Mutating an antibody Fv against a glutaredoxin family protein

The binder covers a charged, largely helical surface on a glutaredoxin family protein from Pseudomonadota, along with a neighboring strand and nearby loops. It is an antibody Fv with a heavy chain (HC) and a light chain (LC), each numbered sequentially, without an antibody numbering scheme. All structures and outcomes here come from prediction, and none from an assay.

Target sequence: MHTLTLYHRAGCHLCDDMLQELERMGPDVGFVISRVDIDADPALARRFNEKIPVLALGEDIICCHRLDERVLRQALSDG

Starting design: VH: EVKLEESGGGLVQPGGSMKLSCAASGFDISKYEMDWVRQSPEKGLEWVAEIMKLIGSDAIHYAESVKGRFTVSRDDSKSSVYLQMNSLRAEDTGIYYCSGNSLQYWGQGTLVTVSA VL: QVVLTQSPGIMSASPGEKVTITCSASSSVGYMYWFQQKPGTSPKLWIYSNSKLASGVPARFRGSGSGTSYSLTISRMEAEDAATYYCQQGYYYPYTFGGGTKLEIK

Backbone model:
């Protein structure tokens, strides 16, 4: 079981889209999603303002803006 | 201790090419964004490019003035970032700094002079 | 792009004087960063996230502001504070710097 971090902002349509796609992948993929609002932390806002949504596994960034499902599945299977 | 060391600068004619290198130690360049920033007396400090590692790719951004002419890249096994500069112009003259983690860490800079 | 306009471009201050340097953004930015640079050296992060002092920065420095208006203040000028100060926004691409304020000691 892996924890994915979704860096997002309120009102971000791409962020909502990515979350919805992740939820559709279902439990057989083996992850839980932790959502982090970048506006709660100035360092995160500076880093990710132009890049959200950002999907990460630990410190490794999987993708920005749009879900790359193939890369996500590969990152989870390397565990 | 974080250390960034730029190299590869020098004199080049307009229209020429040059590749800058930035060697990092005490800092994992695969975890944070790395930037190039240049400085000249006429323009001051000017952000040039940024590279951030993604799994399987990189997120890359350029200043409009260099887009299409400069290419930023990285080699994690050498802990290094590169800036390939093509079609150089006099206005590209300046000290080029490598910087990391949202401009927190800076190297000493390397001078690039574009002159006939 | 977001244009940062610093004022003044050059100023002098006697030891002990209060110094204020301003940075005006052409549109609202999330957070402002400040760098100090002395001749022959690279810029150093001085103030981050509007008001937080970087490691080793003396407590006489203060950053403030929001939206489009930001400032760096030195409560009592010291000779070692003579340097050029740059504001910088890293919220929108392209990242931009102010033109700099050269602060000299009288």
């Amino acid at each position: 079981m892996h924890t994915l971090t979704l860096y997002h902002r309120a009102g971000c349509h791409l962020c909502d889209d990515m979350l919805q796609e992740l939820e559709r992948m279902g439990p057989d993929v083996g992850f839980v999603i932790s959502r982090v609002d970048i506006d709660a932390d100035p360092a995160l806002a500076r880093r990710f303002n132009e890049k959200i949504p950002v999907l990460a596994l630990g410190e490794d960034i999987i993708c920005c803006h749009r879900l790359d499902e193939r890369v996500l599945r590969q990152a989870l299977s390397d565990g | 201790e974080v250390k960034l060391e730029e190299s590869g600068g020098g004199l080049v004619q307009p229209g020429g090419s040059m590749k800058l290198s930035c060697a990092a130690s005490g800092f994992d360049i695969s975890k944070y964004e790395m930037d190039w920033v240049r400085q000249s007396p006429e323009k001051g400090l000017e952000w040039v490019a940024e590279i951030m590692k993604l799994i399987g790719s990189d997120a890359i951004h350029y200043a409009e003035s260099v887009k299409g002419r400069f290419t930023v890249s990285r080699d994690d096994s050498k802990s290094s970032v590169y800036l390939q500069m093509n079609s150089l112009r006099a206005e590209d003259t300046g000290i080029y700094y490598c910087s990391g983690n949202s401009l927190q860490y800076w190297g000493q800079g390397t001078l690039v002079t574009v002159s006939a | 792009q977001v244009v940062l306009t610093q004022s003044p471009g050059i100023m002098s201050a006697s030891p002990g004087e209060k110094v204020t340097i301003t940075c005006s953004a052409s549109s609202s930015v999330g957070y402002m960063y400040w760098f100090q640079q002395k001749p022959g050296t690279s810029p150093k992060l001085w103030i981050y996230s509007n008001s937080k002092l970087a490691s080793g920065v003396p407590a006489r420095f203060r950053g403030s502001g929001s939206g489009t208006s930001y400032s760096l203040t030195i409560s009592r000028m010291e000779a070692e504070d003579a340097a050029t100060y740059y504001c910088q926004q890293g919220y929108y691409y392209p990242y931009t710097f102010g033109g700099g304020t050269k602060l000299e000691i009288k």

At the outset, the LC and HC CDR-H3 lie against the target's helical stretch from Pro42 to Lys51. CDR-H1 meets target Arg47 and Asp60, while CDR-H2 reaches Lys51 and the strand around Ile61. Each mutant is compared with the working design, the best one so far.

The first mutant has tyrosine in place of HC Lys53 and glutamine in place of HC Ser102. Lys53 only grazes target Ile61, while Ser102 rests on Arg46 and makes a backbone hydrogen bond with it. Predicted affinity is about unchanged, and neither mutation is kept. Tyr53 stays marginal, and Gln102 gives up the hydrogen bond but lies against both Arg46 and Arg47, perhaps an even trade.

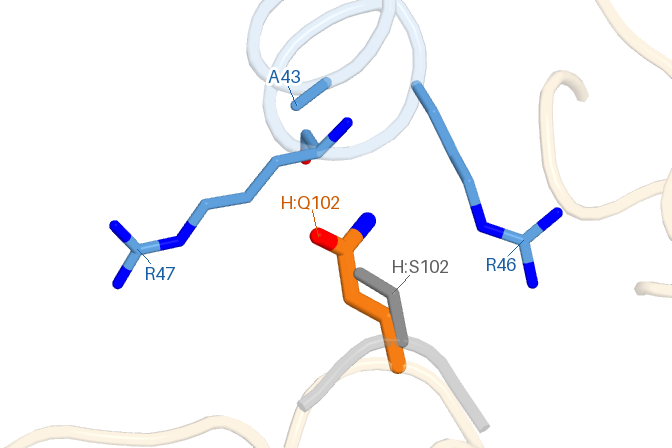
Glutamine in place of HC Ser102 near target Ala43, Arg46 and Arg47, with the old side chain gray, the new one orange and target residues blue. Each close-up shows one of several predicted models, with close polar atoms joined by dashes; the text goes by what most predictions agree on, which may be fewer bonds.

Next comes tyrosine in place of HC Glu33, a CDR-H1 residue that lies against target Arg47 and forms a salt bridge with it. The calculation strongly disfavors this mutant. No reliable pose emerges, but a bulky neutral ring probably cannot stand in for a carboxylate beside the target's basic residues.

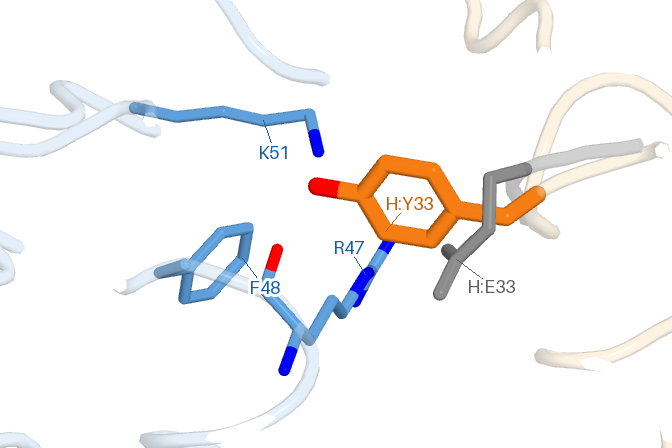
Tyrosine in place of HC Glu33, overlaid on the earlier pose, with target Arg47, Phe48 and Lys51.

Leucine in place of HC Glu50 alters the CDR-H2 residue that forms a salt bridge with target Lys51. Computed binding goes down, and the binder's placement becomes uncertain. Leucine cannot pair with the lysine's charge, which is the likely cost.

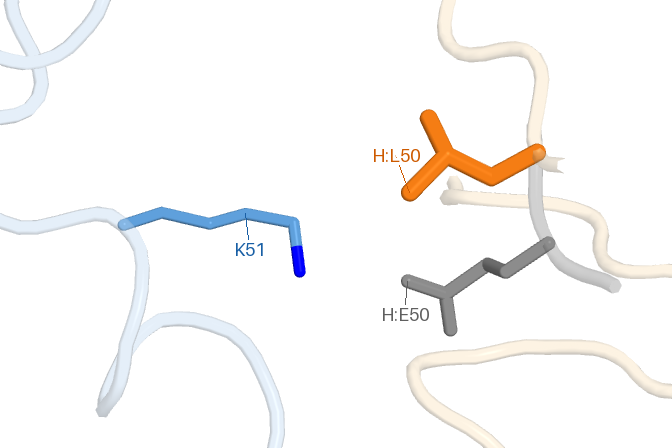
Leucine in place of HC Glu50, with target Lys51.

The following mutant combines tryptophan in place of LC Ser49 with glutamate in place of LC Tyr93. Ser49 sits against target Pro42, and Tyr93 lies along target Glu50, hydrogen bonding with it through the backbone and also with Lys51. Predicted affinity falls. With no dependable pose, either crowding at the proline or repulsion from target Glu50 could be responsible.

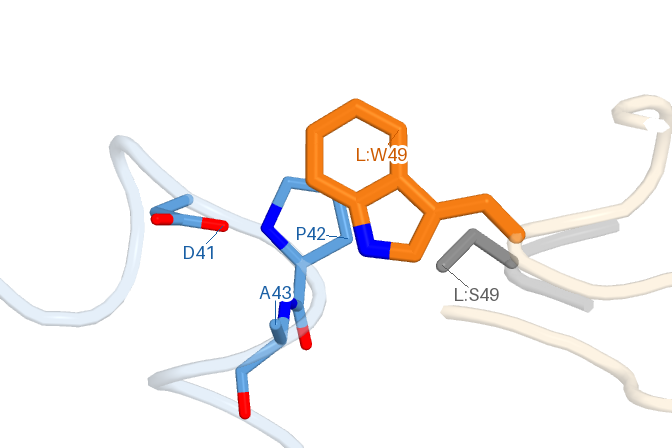
Tryptophan in place of LC Ser49, overlaid on the earlier pose, with target Asp41, Pro42 and Ala43.

Lysine in place of LC Tyr93, on its own, changes the same CDR-L3 contact with target Glu50 and Lys51. It is computed to be unfavorable. The lysine sits near the like charge of Lys51 and makes no salt bridge, while HC Glu33 shifts from Arg47 to Lys51. In this setting, the tyrosine's hydrogen bonds seem to be lost with too little in return.

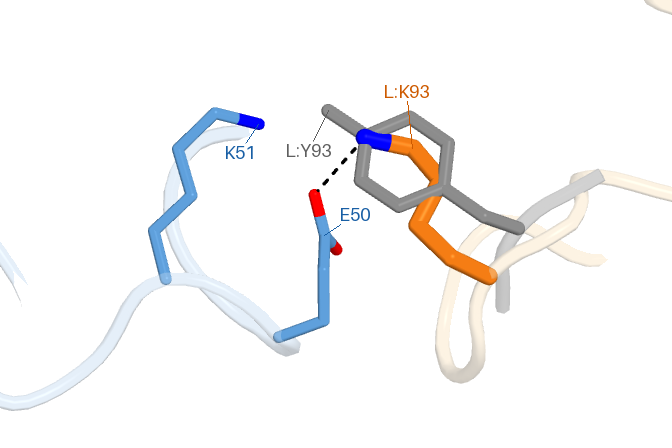
Lysine in place of LC Tyr93, with target Glu50 and Lys51.

In CDR-H2, glutamate in place of HC Leu54 changes a side chain that nestles against target Ile61. Computed binding drops sharply, with no trustworthy pose. A carboxylate is presumably a poor partner for this hydrophobic patch, where it would shed water without gaining a countercharge.

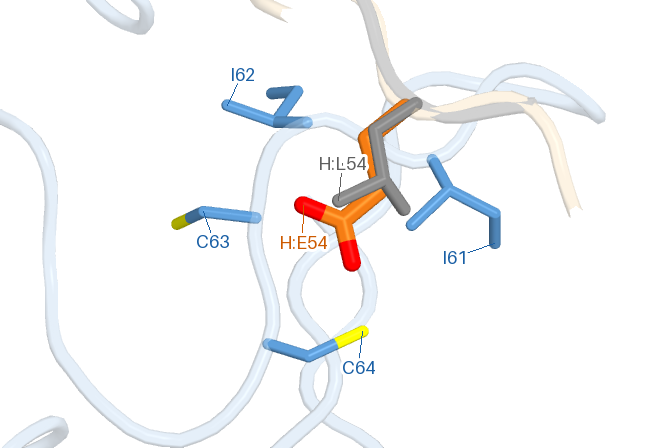
Glutamate in place of HC Leu54, with target Ile61, Ile62, Cys63 and Cys64.

Tyrosine in place of LC Gln88 is then paired with lysine in place of LC Tyr93. The glutamine hydrogen bonds to target Arg46, and the original tyrosine to Glu50 and Lys51. The calculation disfavors the pair and settles on no clear pose. Since Lys93 alone is already unfavorable in this background, little can be said about Tyr88.

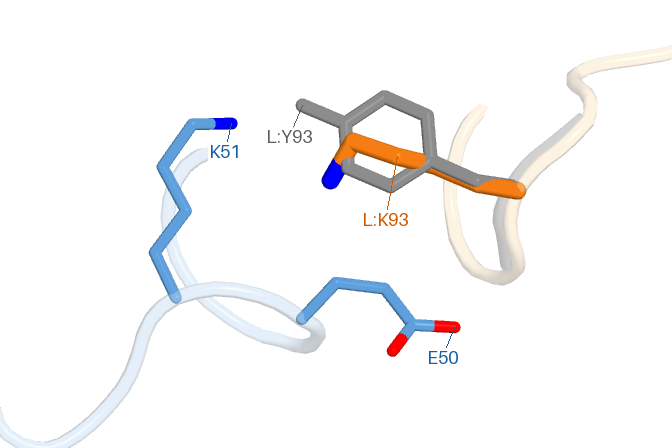
Lysine in place of LC Tyr93, overlaid on the earlier pose, with target Glu50 and Lys51.

Another mutant has arginine in place of LC Gly30 and tyrosine in place of LC Lys52. Neither original residue, in CDR-L1 and CDR-L2 respectively, touches the target consistently. Predicted affinity rises markedly, and this becomes the working design. Arg30 forms a salt bridge with target Asp39 and lies against Arg9 despite their like charges, while Tyr52 rests on Pro42, as aromatic rings often do on proline. Some contacts disappear, including the hydrogen bond from LC Gln88 to Arg46. Putting two idle positions to use probably explains the gain, though their shares are unknown.

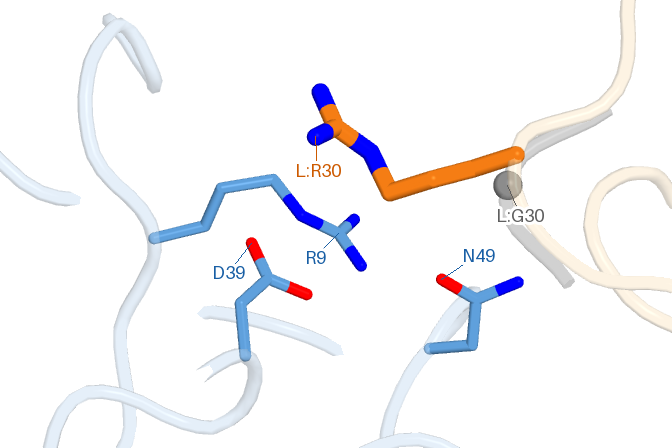
Arginine in place of LC Gly30, with the old binder overlaid on the new pose, near target Arg9, Asp39 and Asn49.

On this background come asparagine in place of HC Ser102 and lysine in place of LC Tyr52, acting on contacts with target Arg46 and Pro42 respectively. Computed binding goes down. Asn102 hydrogen bonds to the backbone of Arg46 and Arg47, but the restored Lys52 makes no lasting contact. This fits a useful role for the ring on Pro42, although the asparagine may also contribute to the decline.

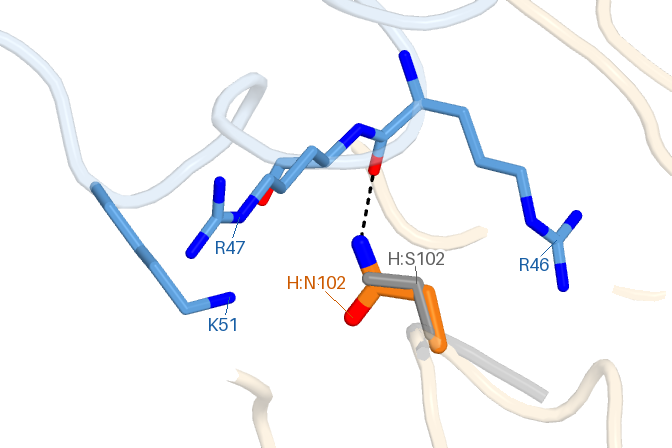
Asparagine in place of HC Ser102, with target Arg46, Arg47 and Lys51.

Lysine in place of HC Gln104 changes a CDR-H3 residue that now hydrogen bonds to target Arg46. Predicted affinity holds roughly level, and the glutamine stays. The lysine lies against Arg46, so the added packing may offset the lost bond and the like charge.

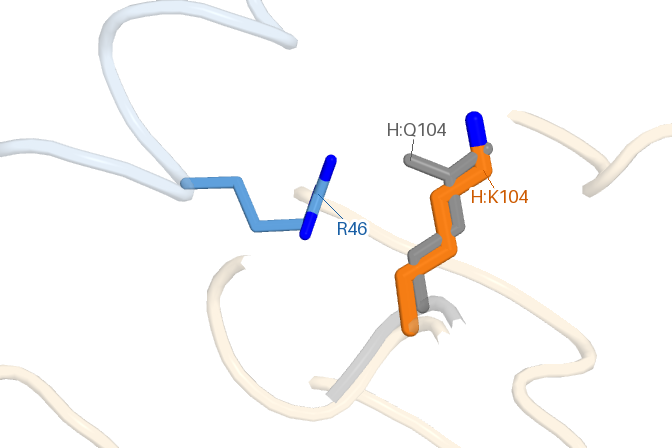
Lysine in place of HC Gln104, with target Arg46.

The next mutant carries tyrosine in place of HC Glu33 and asparagine in place of HC Glu50. These acids form salt bridges with target Arg47 and Lys51 respectively, though HC Glu50 also lies near the target's own Glu50. The pair is computed to be highly unfavorable, and its pose is unresolved. As with the single mutations at these positions, losing the charge pairing is the likely cause.

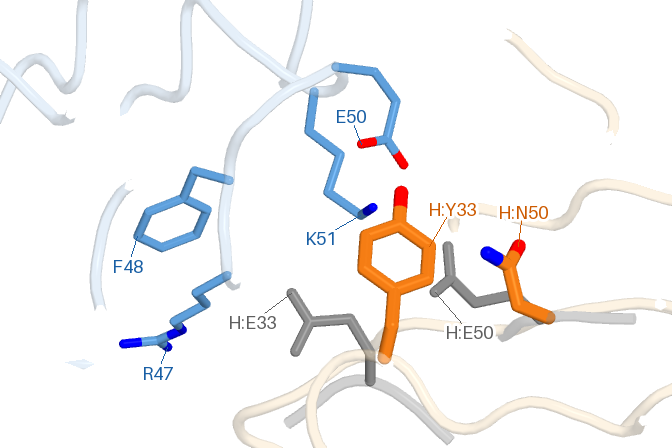
Tyrosine in place of HC Glu33 and asparagine in place of HC Glu50, with target Arg47, Phe48, Glu50 and Lys51.

Lysine in place of LC Gly90 adds a long side chain where CDR-L3 only brushes target Asn49 and Glu50. Predicted affinity falls. Lys90 does form a salt bridge with target Glu50, but HC Glu33 loses its bridge to Arg47 and HC Ser102 no longer rests on Arg46. The new pair may not repay the rearrangement around it.

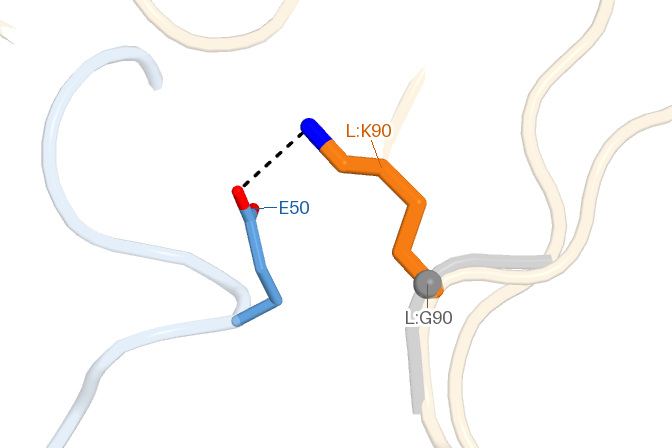
Lysine in place of LC Gly90, with the old binder overlaid on the new pose, near target Glu50.

Leucine in place of LC Tyr31 comes with alanine in place of LC Gly90. Tyr31 hydrogen bonds to target Asp39 and covers Ala45, while the glycine makes only glancing contact. This mutant is disfavored by the calculation. Leu31 touches Ala45 and Asn49 but has no hydroxyl for Asp39, and Ala90 adds no contact. The missing bond could explain the result, as could a loop that needs glycine's flexibility.

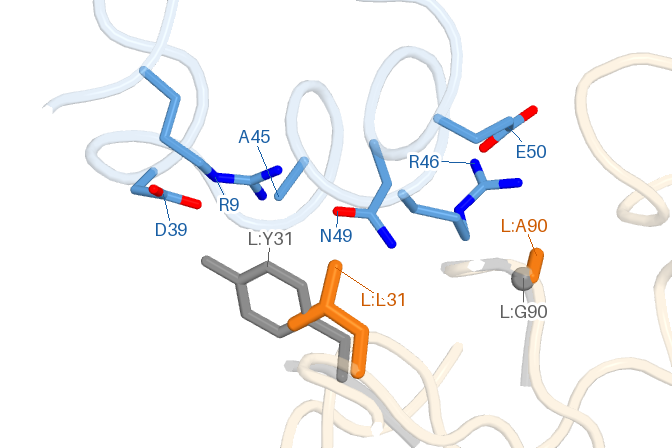
Leucine in place of LC Tyr31 and alanine in place of LC Gly90, with target Arg9, Asp39, Ala45, Arg46, Asn49 and Glu50.

Aspartate in place of LC Ser49 is tested with phenylalanine in place of LC Tyr95. In the working design, Ser49 hydrogen bonds to the backbone of target Pro42, and Tyr95 to target Glu50 and Lys51. Computed binding declines. Both new residues keep their packing but lose the hydrogen bonds, which suggests that at least one of the two hydroxyls matters.

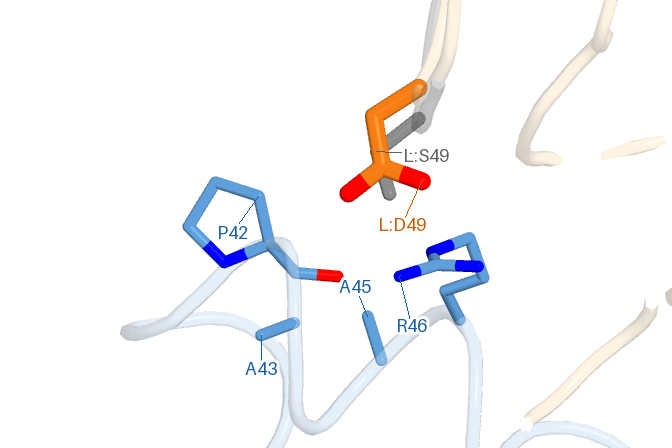
Aspartate in place of LC Ser49, with target Pro42, Ala43, Ala45 and Arg46.

Arginine in place of HC Tyr32 changes a CDR-H1 ring that lies against target Arg47. The calculation favors it, and it joins the working design. Arg32 keeps the contact with Arg47 despite the like charge, and HC Met52 gains contacts with target Ile61 and Cys64. Arginines can stack on one another, but the contacts do not clearly explain the gain.

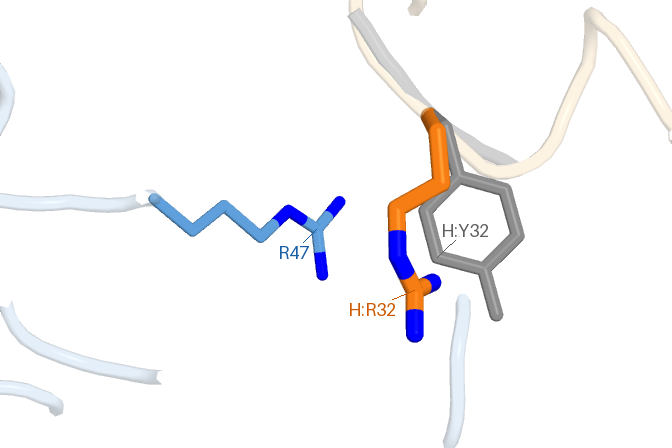
Arginine in place of HC Tyr32, with target Arg47.

Aspartate in place of HC Asn101 is combined with lysine in place of LC Tyr93. Asn101 makes a backbone hydrogen bond with target Arg46, and Tyr93 hydrogen bonds to Glu50 and Lys51. Predicted affinity rises, and both mutations are kept. Asp101 retains the backbone bond and brings negative charge near Arg46. Lys93, though still close to Lys51, now forms the salt bridge with target Glu50 that it lacked earlier, and HC Glu33 again switches its bridge from Arg47 to Lys51. Because Lys93 alone is disfavored in the starting design, the gain may come from Asp101, from the changed surroundings, or from both.

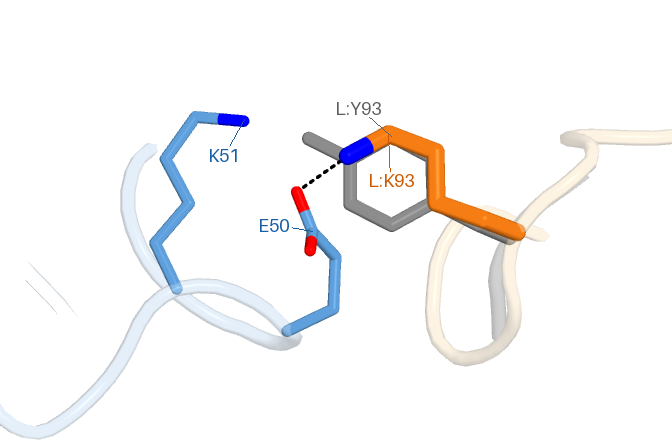
Lysine in place of LC Tyr93, with target Glu50 and Lys51.

This mutant is the best design overall, with a confidently modelled interface and predicted affinity far above the start. It carries Arg32 and Asp101 in the HC, and Arg30, Tyr52 and Lys93 in the LC.

Final design: VH: EVKLEESGGGLVQPGGSMKLSCAASGFDISKREMDWVRQSPEKGLEWVAEIMKLIGSDAIHYAESVKGRFTVSRDDSKSSVYLQMNSLRAEDTGIYYCSGDSLQYWGQGTLVTVSA VL: QVVLTQSPGIMSASPGEKVTITCSASSSVRYMYWFQQKPGTSPKLWIYSNSYLASGVPARFRGSGSGTSYSLTISRMEAEDAATYYCQQGYYKPYTFGGGTKLEIK

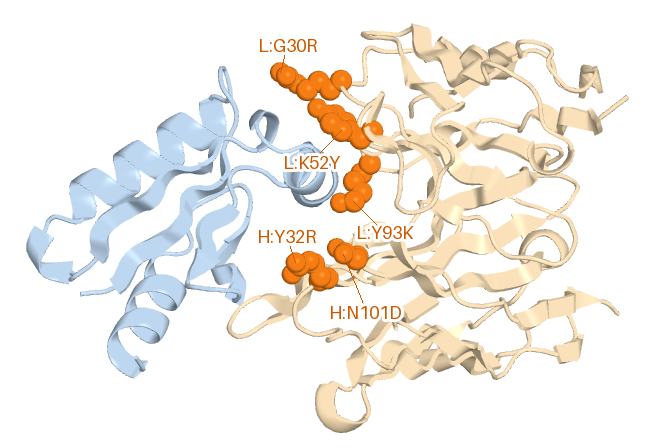
The whole final complex, with the target pale blue, the binder pale orange and side chains that differ from the start as orange spheres.

On this target, the predictions favor acids at HC 33 and 50 facing the basic Arg47 and Lys51, and hydrophobic side chains on the Ile61 strand, supplied by HC Leu54 and the unvaried Ile55. They favor LC Arg30 reaching Asp39 together with LC Tyr52 on Pro42, and arginine at HC 32 against Arg47. Target Arg46 is held by CDR-H3 hydrogen bonds and LC tyrosines, with some latitude at HC 102 and 104. The hydroxyls at LC 31, 49 and 95 appear worth keeping, although each is only tested alongside another mutation.

The calculations argue against neutralizing either HC acid, placing an acid at HC 54, or enlarging LC Gly90. Lysine at LC 93 is favored only in the later background and together with HC Asp101. On a surface with such mixed charges, a new salt bridge or a nearby like charge is best judged along with the contacts that shift around it.